An antibody Fv against a Paenibacillus phage protein

Our starting design is an antibody Fv that sits on a largely helical patch of a phage protein from Paenibacillus, gripping it mainly through hydrophobic and aromatic side chains.

The target sequence: MRINKVPITLDRERSIVFDLNAFCALEEKFGSEKKAVEELATGSLKAVRTFLWAGLIHEDELLTEKQVGSMISAQNIQEIAEQLLLAASGSLPEAKTEAKN

The starting design: VH: QVQLLQSGAELVRPGASVTLSCKASGYNIIIYYMHWVKQTPVRGLDWIGAFFLLIDIAASNQKVKGRAILTADKSSSTAYMELRSLTSEDSAVYYCTRQFAFTRPDVWGTGTTVTVSS VL: DVLMTQTPLSLPVSLGGQASISCRSSQSLQYFNGFNNLEWYLQKPGQSPKLLIYKVSKLESGVPDRFSGSGSGTDFTLKISRVETEDLGVYYCFQYLGLRGTFGGGTKLEIK

Predicted complex (target, then binder):
Amino acid sequence: MRINKVPITLDRERSIVFDLNAFCALEEKFGSEKKAVEELATGSLKAVRTFLWAGLIHEDELLTEKQVGSMISAQNIQEIAEQLLLAASGSLPEAKTEAKN
Amino acid sequence: QVQLLQSGAELVRPGASVTLSCKASGYNIIIYYMHWVKQTPVRGLDWIGAFFLLIDIAASNQKVKGRAILTADKSSSTAYMELRSLTSEDSAVYYCTRQFAFTRPDVWGTGTTVTVSS
Amino acid sequence: DVLMTQTPLSLPVSLGGQASISCRSSQSLQYFNGFNNLEWYLQKPGQSPKLLIYKVSKLESGVPDRFSGSGSGTDFTLKISRVETEDLGVYYCFQYLGLRGTFGGGTKLEIK
Repeated sequence: MRINKVPITLDRERSIVFDLNAFCALEEKFGSEKKAVEELATGSLKAVRTFLWAGLIHEDELLTEKQVGSMISAQNIQEIAEQLLLAASGSLPEAKTEAKN
Repeated sequence: QVQLLQSGAELVRPGASVTLSCKASGYNIIIYYMHWVKQTPVRGLDWIGAFFLLIDIAASNQKVKGRAILTADKSSSTAYMELRSLTSEDSAVYYCTRQFAFTRPDVWGTGTTVTVSS
Repeated sequence: DVLMTQTPLSLPVSLGGQASISCRSSQSLQYFNGFNNLEWYLQKPGQSPKLLIYKVSKLESGVPDRFSGSGSGTDFTLKISRVETEDLGVYYCFQYLGLRGTFGGGTKLEIK
């Protein structure tokens, strides 16, 4: 699993890391990594908050999902969700190369 | 420059299947949704379905559920829609369009005309 | 599935006149307090759809300011002041979230 440190500006400068601990936290919340990414990609507000939280706890272990939710607004949620998908894509296996016909 | 190049016109018989292609260039198709949109003079634009290659998931509307197979191939940067059990109601122009999550669709293909006739 | 009901189906106008097109959803499109994923497209014969307005009221680059969008929740409106010949065609509203989207039935803007 590659560890990509992604800078993000929220209430202050922070970084996002989706390491094994972050994915374990996501697995506990969603049941699987695939389900977690699916909920994020389908626009779940709860998924945006939980993904952002999981990505932040590597440098702020006491952070709660509620505190993270206060950093998200109508003005920044689309950019945050995009950054989370991009950061997570670097930590997932690449898509299969087989053609579907 | 970002482009979506769609396959050429198709003339097919009722009951047959057709596979439409949409070749992407200038970007990474893995992290974009690829939507398929049908257009007829009577019903106008009608969203058919979408495919998200990153986690290999698809969705489709009720009218084509079970008949539409949406896929993509990373190595050729091409998205596909196979539509099975064709009827004359499937005669339409079909567009592909890409979307990055939570943003608007920003690039459209030029369309592929499908004609279903006996 | 979200149903989008668009009215009128045909809208005859005079050049230089005003046009108003309505779109209503079967359920609230409010994604996040004050935020709706609703768009307006124009399609001319033989062309791909062209985005005019996104997020209810934001003009896409290159779209004249005689176009405006408004609404929230379930009721949305596209307005065109001083209609020009380049504005003729079929207008569609579109809503989306994640993988899924829905178009309205379309409104043909035509000259009286």

Every structure and binding outcome here is computed, and none is measured. Binder residues carry HC or LC, for heavy or light chain, and all others belong to the target. Numbering runs sequentially along each chain, without an antibody scheme.

HC Tyr33 hydrogen bonds to the backbone of Ala41. In CDR-H2, HC Phe52 rests on Ala41, HC Leu54 on Ser89, and HC Ile55 on Val37 and Glu38. From CDR-H3, HC Phe102 reaches Gly43, Val48, Gln78 and Ala81, while LC Tyr31 and LC Phe32 cover Leu45. Each candidate is compared with the parent, the best design up to that point.

1. We begin with LC Gly98 to Phe, and predicted binding is weaker. The glycine, in CDR-L3, only grazes Ala41 and Thr42, and the mutant has no reliable pose. A bulky, rigid ring may be hard to fit here.

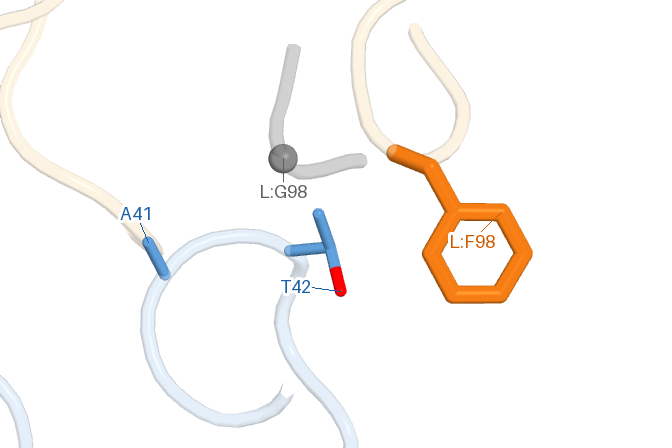
LC Gly98 to Phe beside Ala41 and Thr42, with the old side chain gray, the new one orange and target residues blue. These views use one predicted model apiece and draw its polar contacts as dashes; the description keeps to bonds found in a majority of the models.

2. With HC Ala101 to Pro, the modelled interface improves. The alanine just brushes Glu82 and Leu85, whereas proline packs against Leu85, and LC Phe35 gains contact with Ala74. Proline probably offers a compact nonpolar surface while stiffening CDR-H3. This becomes the parent.

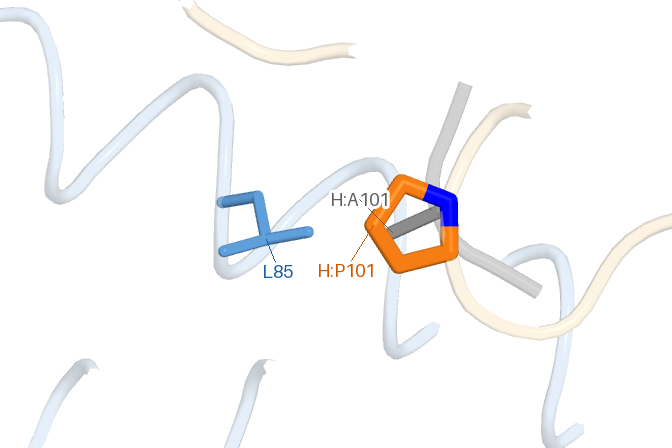
HC Ala101 to Pro, with Leu85.

3. LC Phe32 to Tyr leaves predicted binding about the same. The ring keeps Leu45 and Ala74 but loses Ile72 and Ser73 as the pose shifts, and LC Phe35 leaves Ala74. The hydroxyl brings no evident benefit, so the parent stands.

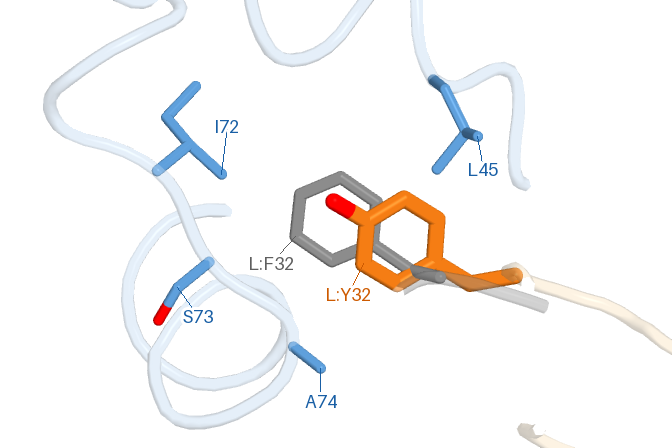
LC Phe32 to Tyr, with Leu45, Ile72, Ser73 and Ala74.

4. This candidate combines HC Asn28 to Leu, HC Ile55 to Asn and LC Asn33 to Arg, and is predicted to bind far worse. No dependable pose emerges. Of the original residues, only HC Ile55 packs firmly, against Val37 and Glu38. Making it polar is a plausible cause, though the mutations cannot be separated.

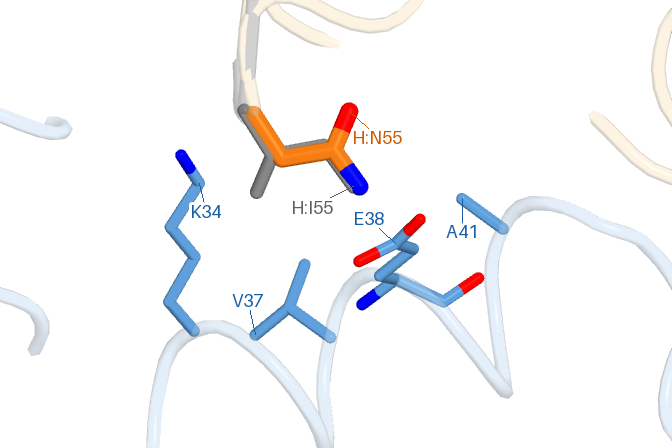
HC Ile55 to Asn, laid onto the parent's pose, with Lys34, Val37, Glu38 and Ala41.

5. HC Leu54 to Phe is computed to be unfavorable. Leucine touches Ser89, and the ring adds Val37 and Leu92, while LC Phe35 loses Ala74. The contacts do not clearly explain why wider packing fares worse in this parent.

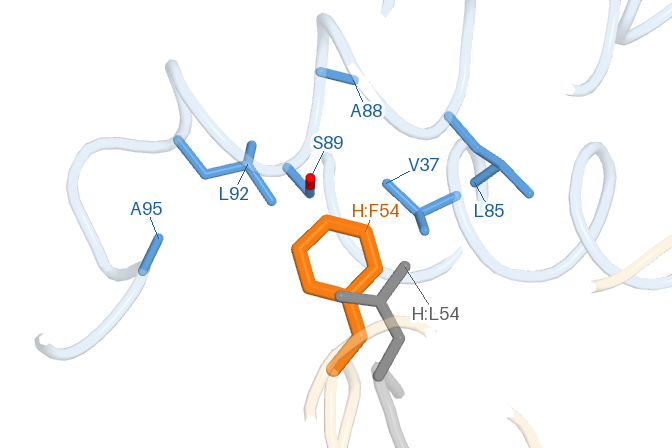
HC Leu54 to Phe, with Val37, Leu85, Ala88, Ser89 and Leu92.

6. With HC Phe102 to Arg, HC Thr103 to Asn and LC Phe35 to Tyr, the modelled interface deteriorates, and the pose becomes uncertain. In the parent, HC Phe102 nestles among Leu40, Gly43, Val48, Gln78 and Ala81, HC Thr103 skims Gln78, and LC Phe35 meets Ala74 and Gln75. A charge in that mostly nonpolar pocket is the likeliest problem, but it is not tested alone.

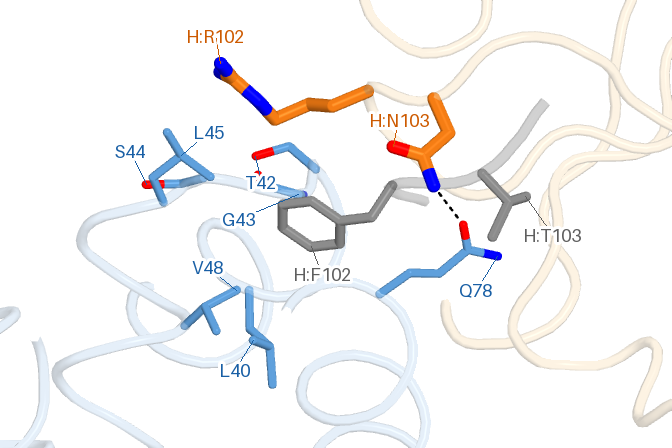
HC Phe102 to Arg and HC Thr103 to Asn, with Leu40, Gly43, Val48 and Gln78.

7. HC Ile55 to Asp is predicted to weaken binding greatly. The isoleucine lies against Val37 and Glu38, and the mutant cannot be placed with confidence. Aspartate would remove nonpolar packing and put a negative charge near Glu38. Together with the earlier asparagine candidate, this suggests a need for a hydrophobic side chain.

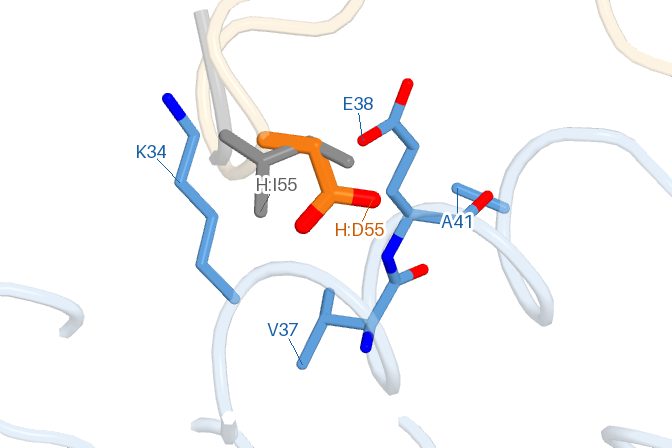
HC Ile55 to Asp, laid onto the parent's pose, with Lys34, Val37, Glu38 and Ala41.

8. For HC Pro101 to Arg with LC Leu99 to Ile, predicted binding is much weaker. No trustworthy pose remains. The proline sits against Leu85, while LC Leu99 has no consistent contact. Suspicion falls on the long, charged arginine, although either mutation could contribute.

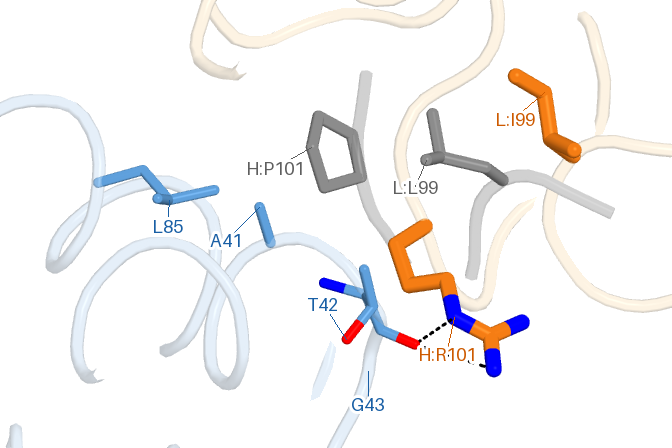
HC Pro101 to Arg and LC Leu99 to Ile, with Ala41, Thr42, Gly43 and Leu85.

9. Together, HC Tyr33 to Trp, HC Leu54 to Phe and LC Leu99 to Gln are predicted to strengthen binding. Tryptophan keeps the hydrogen bond to the Ala41 backbone, HC Phe54 spreads over Val37, Leu85, Ala88 and Ser89, and LC Gln99 reaches Thr42. The pose shifts, bringing HC Ile31 onto Leu85, HC Phe100 onto Ala81 and HC Pro101 onto Ala41, while LC Lys55 loses its hydrogen bond to Gln78. Since HC Phe54 alone was unfavorable, its value may depend on its company. All three mutations carry forward.

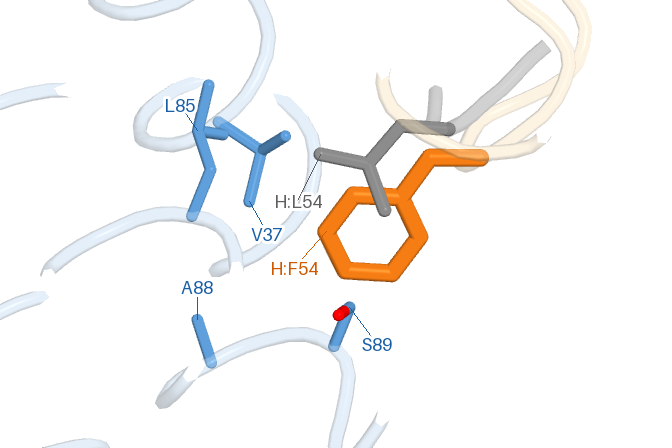
HC Leu54 to Phe, with the old binder laid onto the new pose, beside Val37, Leu85, Ala88 and Ser89.

10. HC Phe100 to Leu is computed to be favorable. The ring touches Ala81, Glu82 and Leu85, and leucine keeps only Glu82, but LC Gly98 gains a backbone-to-backbone hydrogen bond with Gly43. Perhaps the smaller side chain lets the loops settle more comfortably. We take this as the parent.

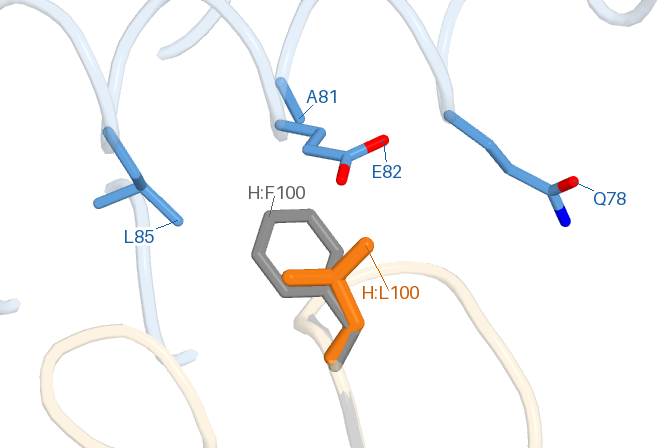
HC Phe100 to Leu, with Gln78, Ala81, Glu82 and Leu85.

11. LC Gly98 to Gln is computed to be roughly neutral. The backbone bond to Gly43 gives way to glancing contact with Thr42 and Gly43, while LC Tyr31 picks up a hydrogen bond to the Gly43 backbone. One bond may offset the other, and we keep glycine.

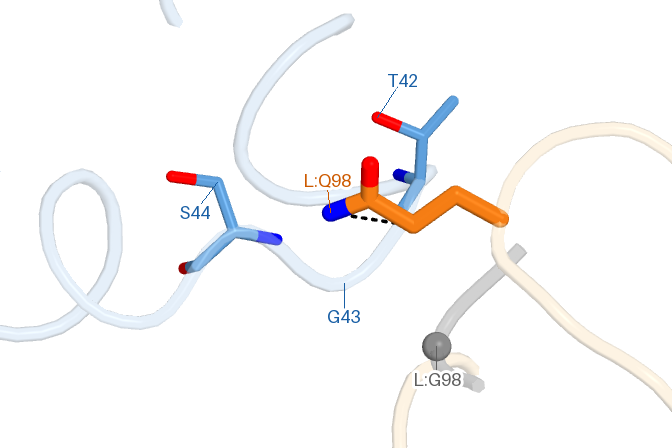
LC Gly98 to Gln, with the old binder laid onto the new pose, beside Thr42, Gly43 and Ser44.

12. The candidate with LC Asn33 to Tyr and LC Tyr96 to Gln is predicted to bind better. The old residues lightly touch the target, the first at Ser73 and Ala74 and the second at Gln78. Neither replacement makes a lasting contact, and LC Gly98 loses its bond to Gly43, so the contacts leave this gain unexplained. Both mutations enter the parent.

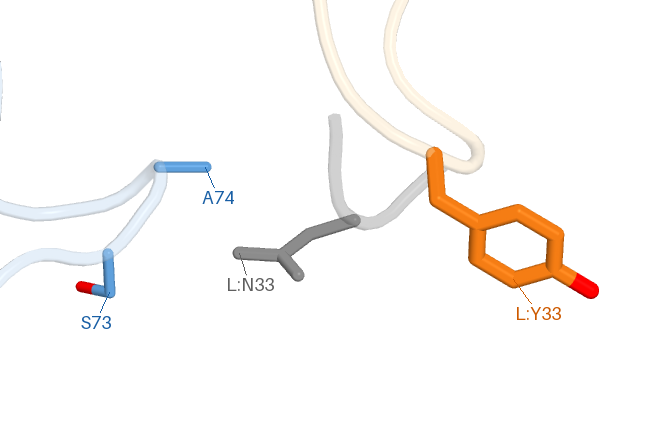
LC Asn33 to Tyr, with Ser73 and Ala74.

13. After HC Trp33 to Phe, predicted binding is weaker. Phenylalanine still packs against Ala41 but cannot donate the hydrogen bond that tyrosine and tryptophan both make to its backbone, which probably accounts for the loss. HC Phe52 also leaves Leu85 and HC Phe102 leaves Ser44, although LC Lys55 regains its bond to Gln78.

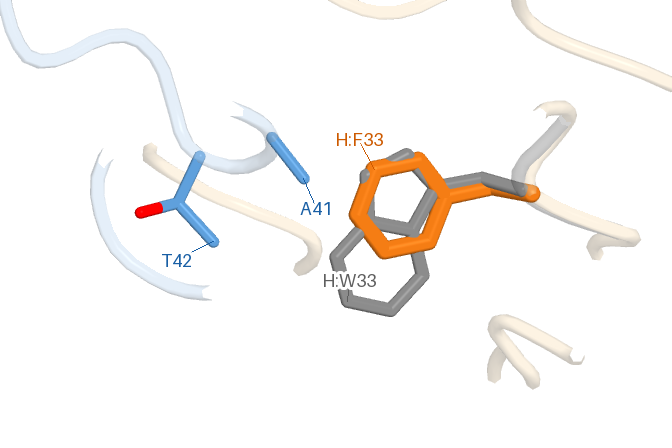
HC Trp33 to Phe, with Ala41 and Thr42.

14. LC Gly98 to Glu makes little difference to the modelled interface. Both residues merely graze Thr42. HC Trp33 gains contact with Thr42, and LC Phe32 loses Ile77. This position seems to tolerate flexible polar side chains without rewarding them, and the parent stays.

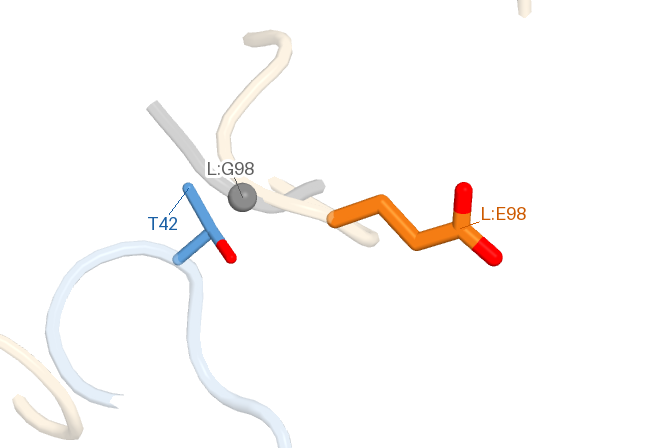
LC Gly98 to Glu, with Thr42.

15. With HC Asn28 to Tyr, predicted binding is essentially unchanged. Asparagine has no regular partner, while tyrosine packs against Leu86 and hydrogen bonds to Ser89. These added contacts bring no clear gain, possibly because they lie at the rim, and the mutation is not kept.

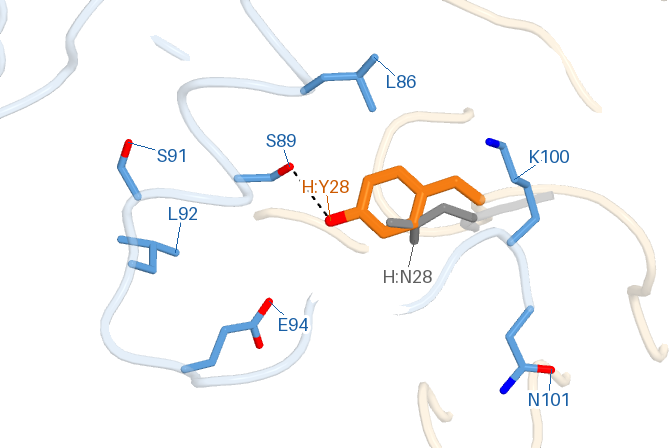
HC Asn28 to Tyr, with Leu86, Ser89 and nearby target residues.

16. The combination of LC Tyr31 to Asn, LC Phe32 to Lys and LC Lys58 to Asn is predicted to bind worse. Both original rings cover Leu45, and LC Phe32 also meets Ser73, Ala74 and Ile77. Their polar replacements hold none of these contacts, the pose shifts, and LC Phe35 loses Ala74. LC position 58 has no stable contact either way, so losing the aromatic pair is the likely cause.

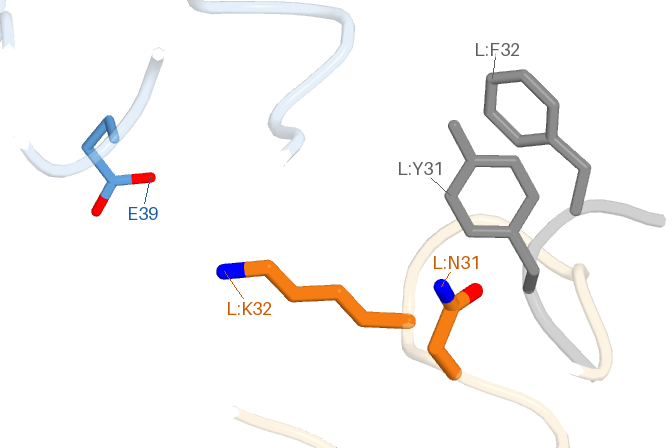
LC Phe32 to Lys and LC Tyr31 to Asn, with the old binder laid onto the new pose, beside Glu39.

17. With HC Pro101 to Leu, the modelled interface deteriorates sharply. Leucine keeps Ala41 and Leu85 and adds Leu40, but HC Phe102 trades Leu40 and Ser44 for Leu45, and HC Ile55 loses Lys34. Hydrophobicity alone is apparently not enough. Proline's compact shape and restrained backbone may be what positions the neighboring ring.

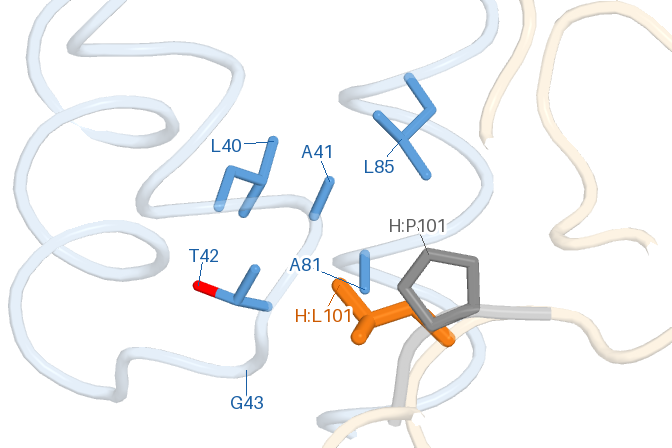
HC Pro101 to Leu, with Leu40, Ala41, Ala81 and Leu85.

The best design is candidate 12, which has a confidently modelled interface and is predicted to bind far better than the start. It carries HC Trp33, HC Phe54, HC Leu100, HC Pro101, LC Tyr33, LC Gln96 and LC Gln99.

Its sequence: VH: QVQLLQSGAELVRPGASVTLSCKASGYNIIIYWMHWVKQTPVRGLDWIGAFFLFIDIAASNQKVKGRAILTADKSSSTAYMELRSLTSEDSAVYYCTRQLPFTRPDVWGTGTTVTVSS VL: DVLMTQTPLSLPVSLGGQASISCRSSQSLQYFYGFNNLEWYLQKPGQSPKLLIYKVSKLESGVPDRFSGSGSGTDFTLKISRVETEDLGVYYCFQQLGQRGTFGGGTKLEIK

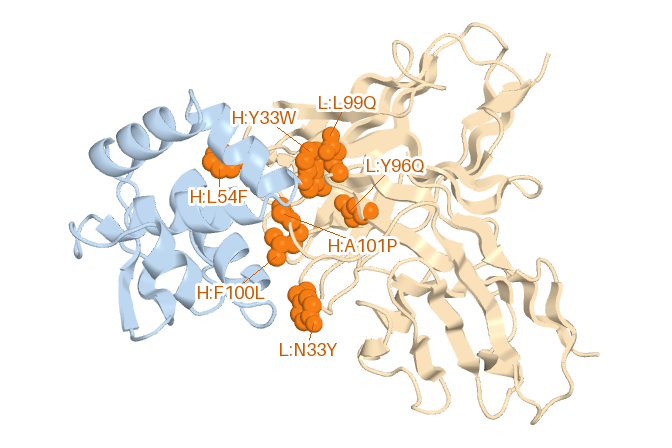
The whole final complex, with the target pale blue, the binder pale orange and side chains that differ from the start as orange spheres.

So what does this target want? The predictions favor a largely nonpolar surface anchored by a hydrogen bond to the Ala41 backbone, donated by an aromatic residue at HC position 33. They favor hydrophobic HC Ile55 against Val37 and Glu38, compact HC Pro101 against Ala41 and Leu85, and leucine over phenylalanine at HC position 100. HC Phe102 in the pocket by Leu40, Val48 and Ala81, and the rings of LC Tyr31 and LC Phe32 over Leu45, also appear to carry the interface, though that evidence comes from contacts and combined mutations. HC Phe54 is favored only in combination.

The predictions argue against polar or charged replacements at these nonpolar contacts, against long side chains at HC position 101, and against phenylalanine at HC position 33 or LC position 98. Added contacts alone do not ensure stronger predicted binding, so the fit of the central residues seems to matter most.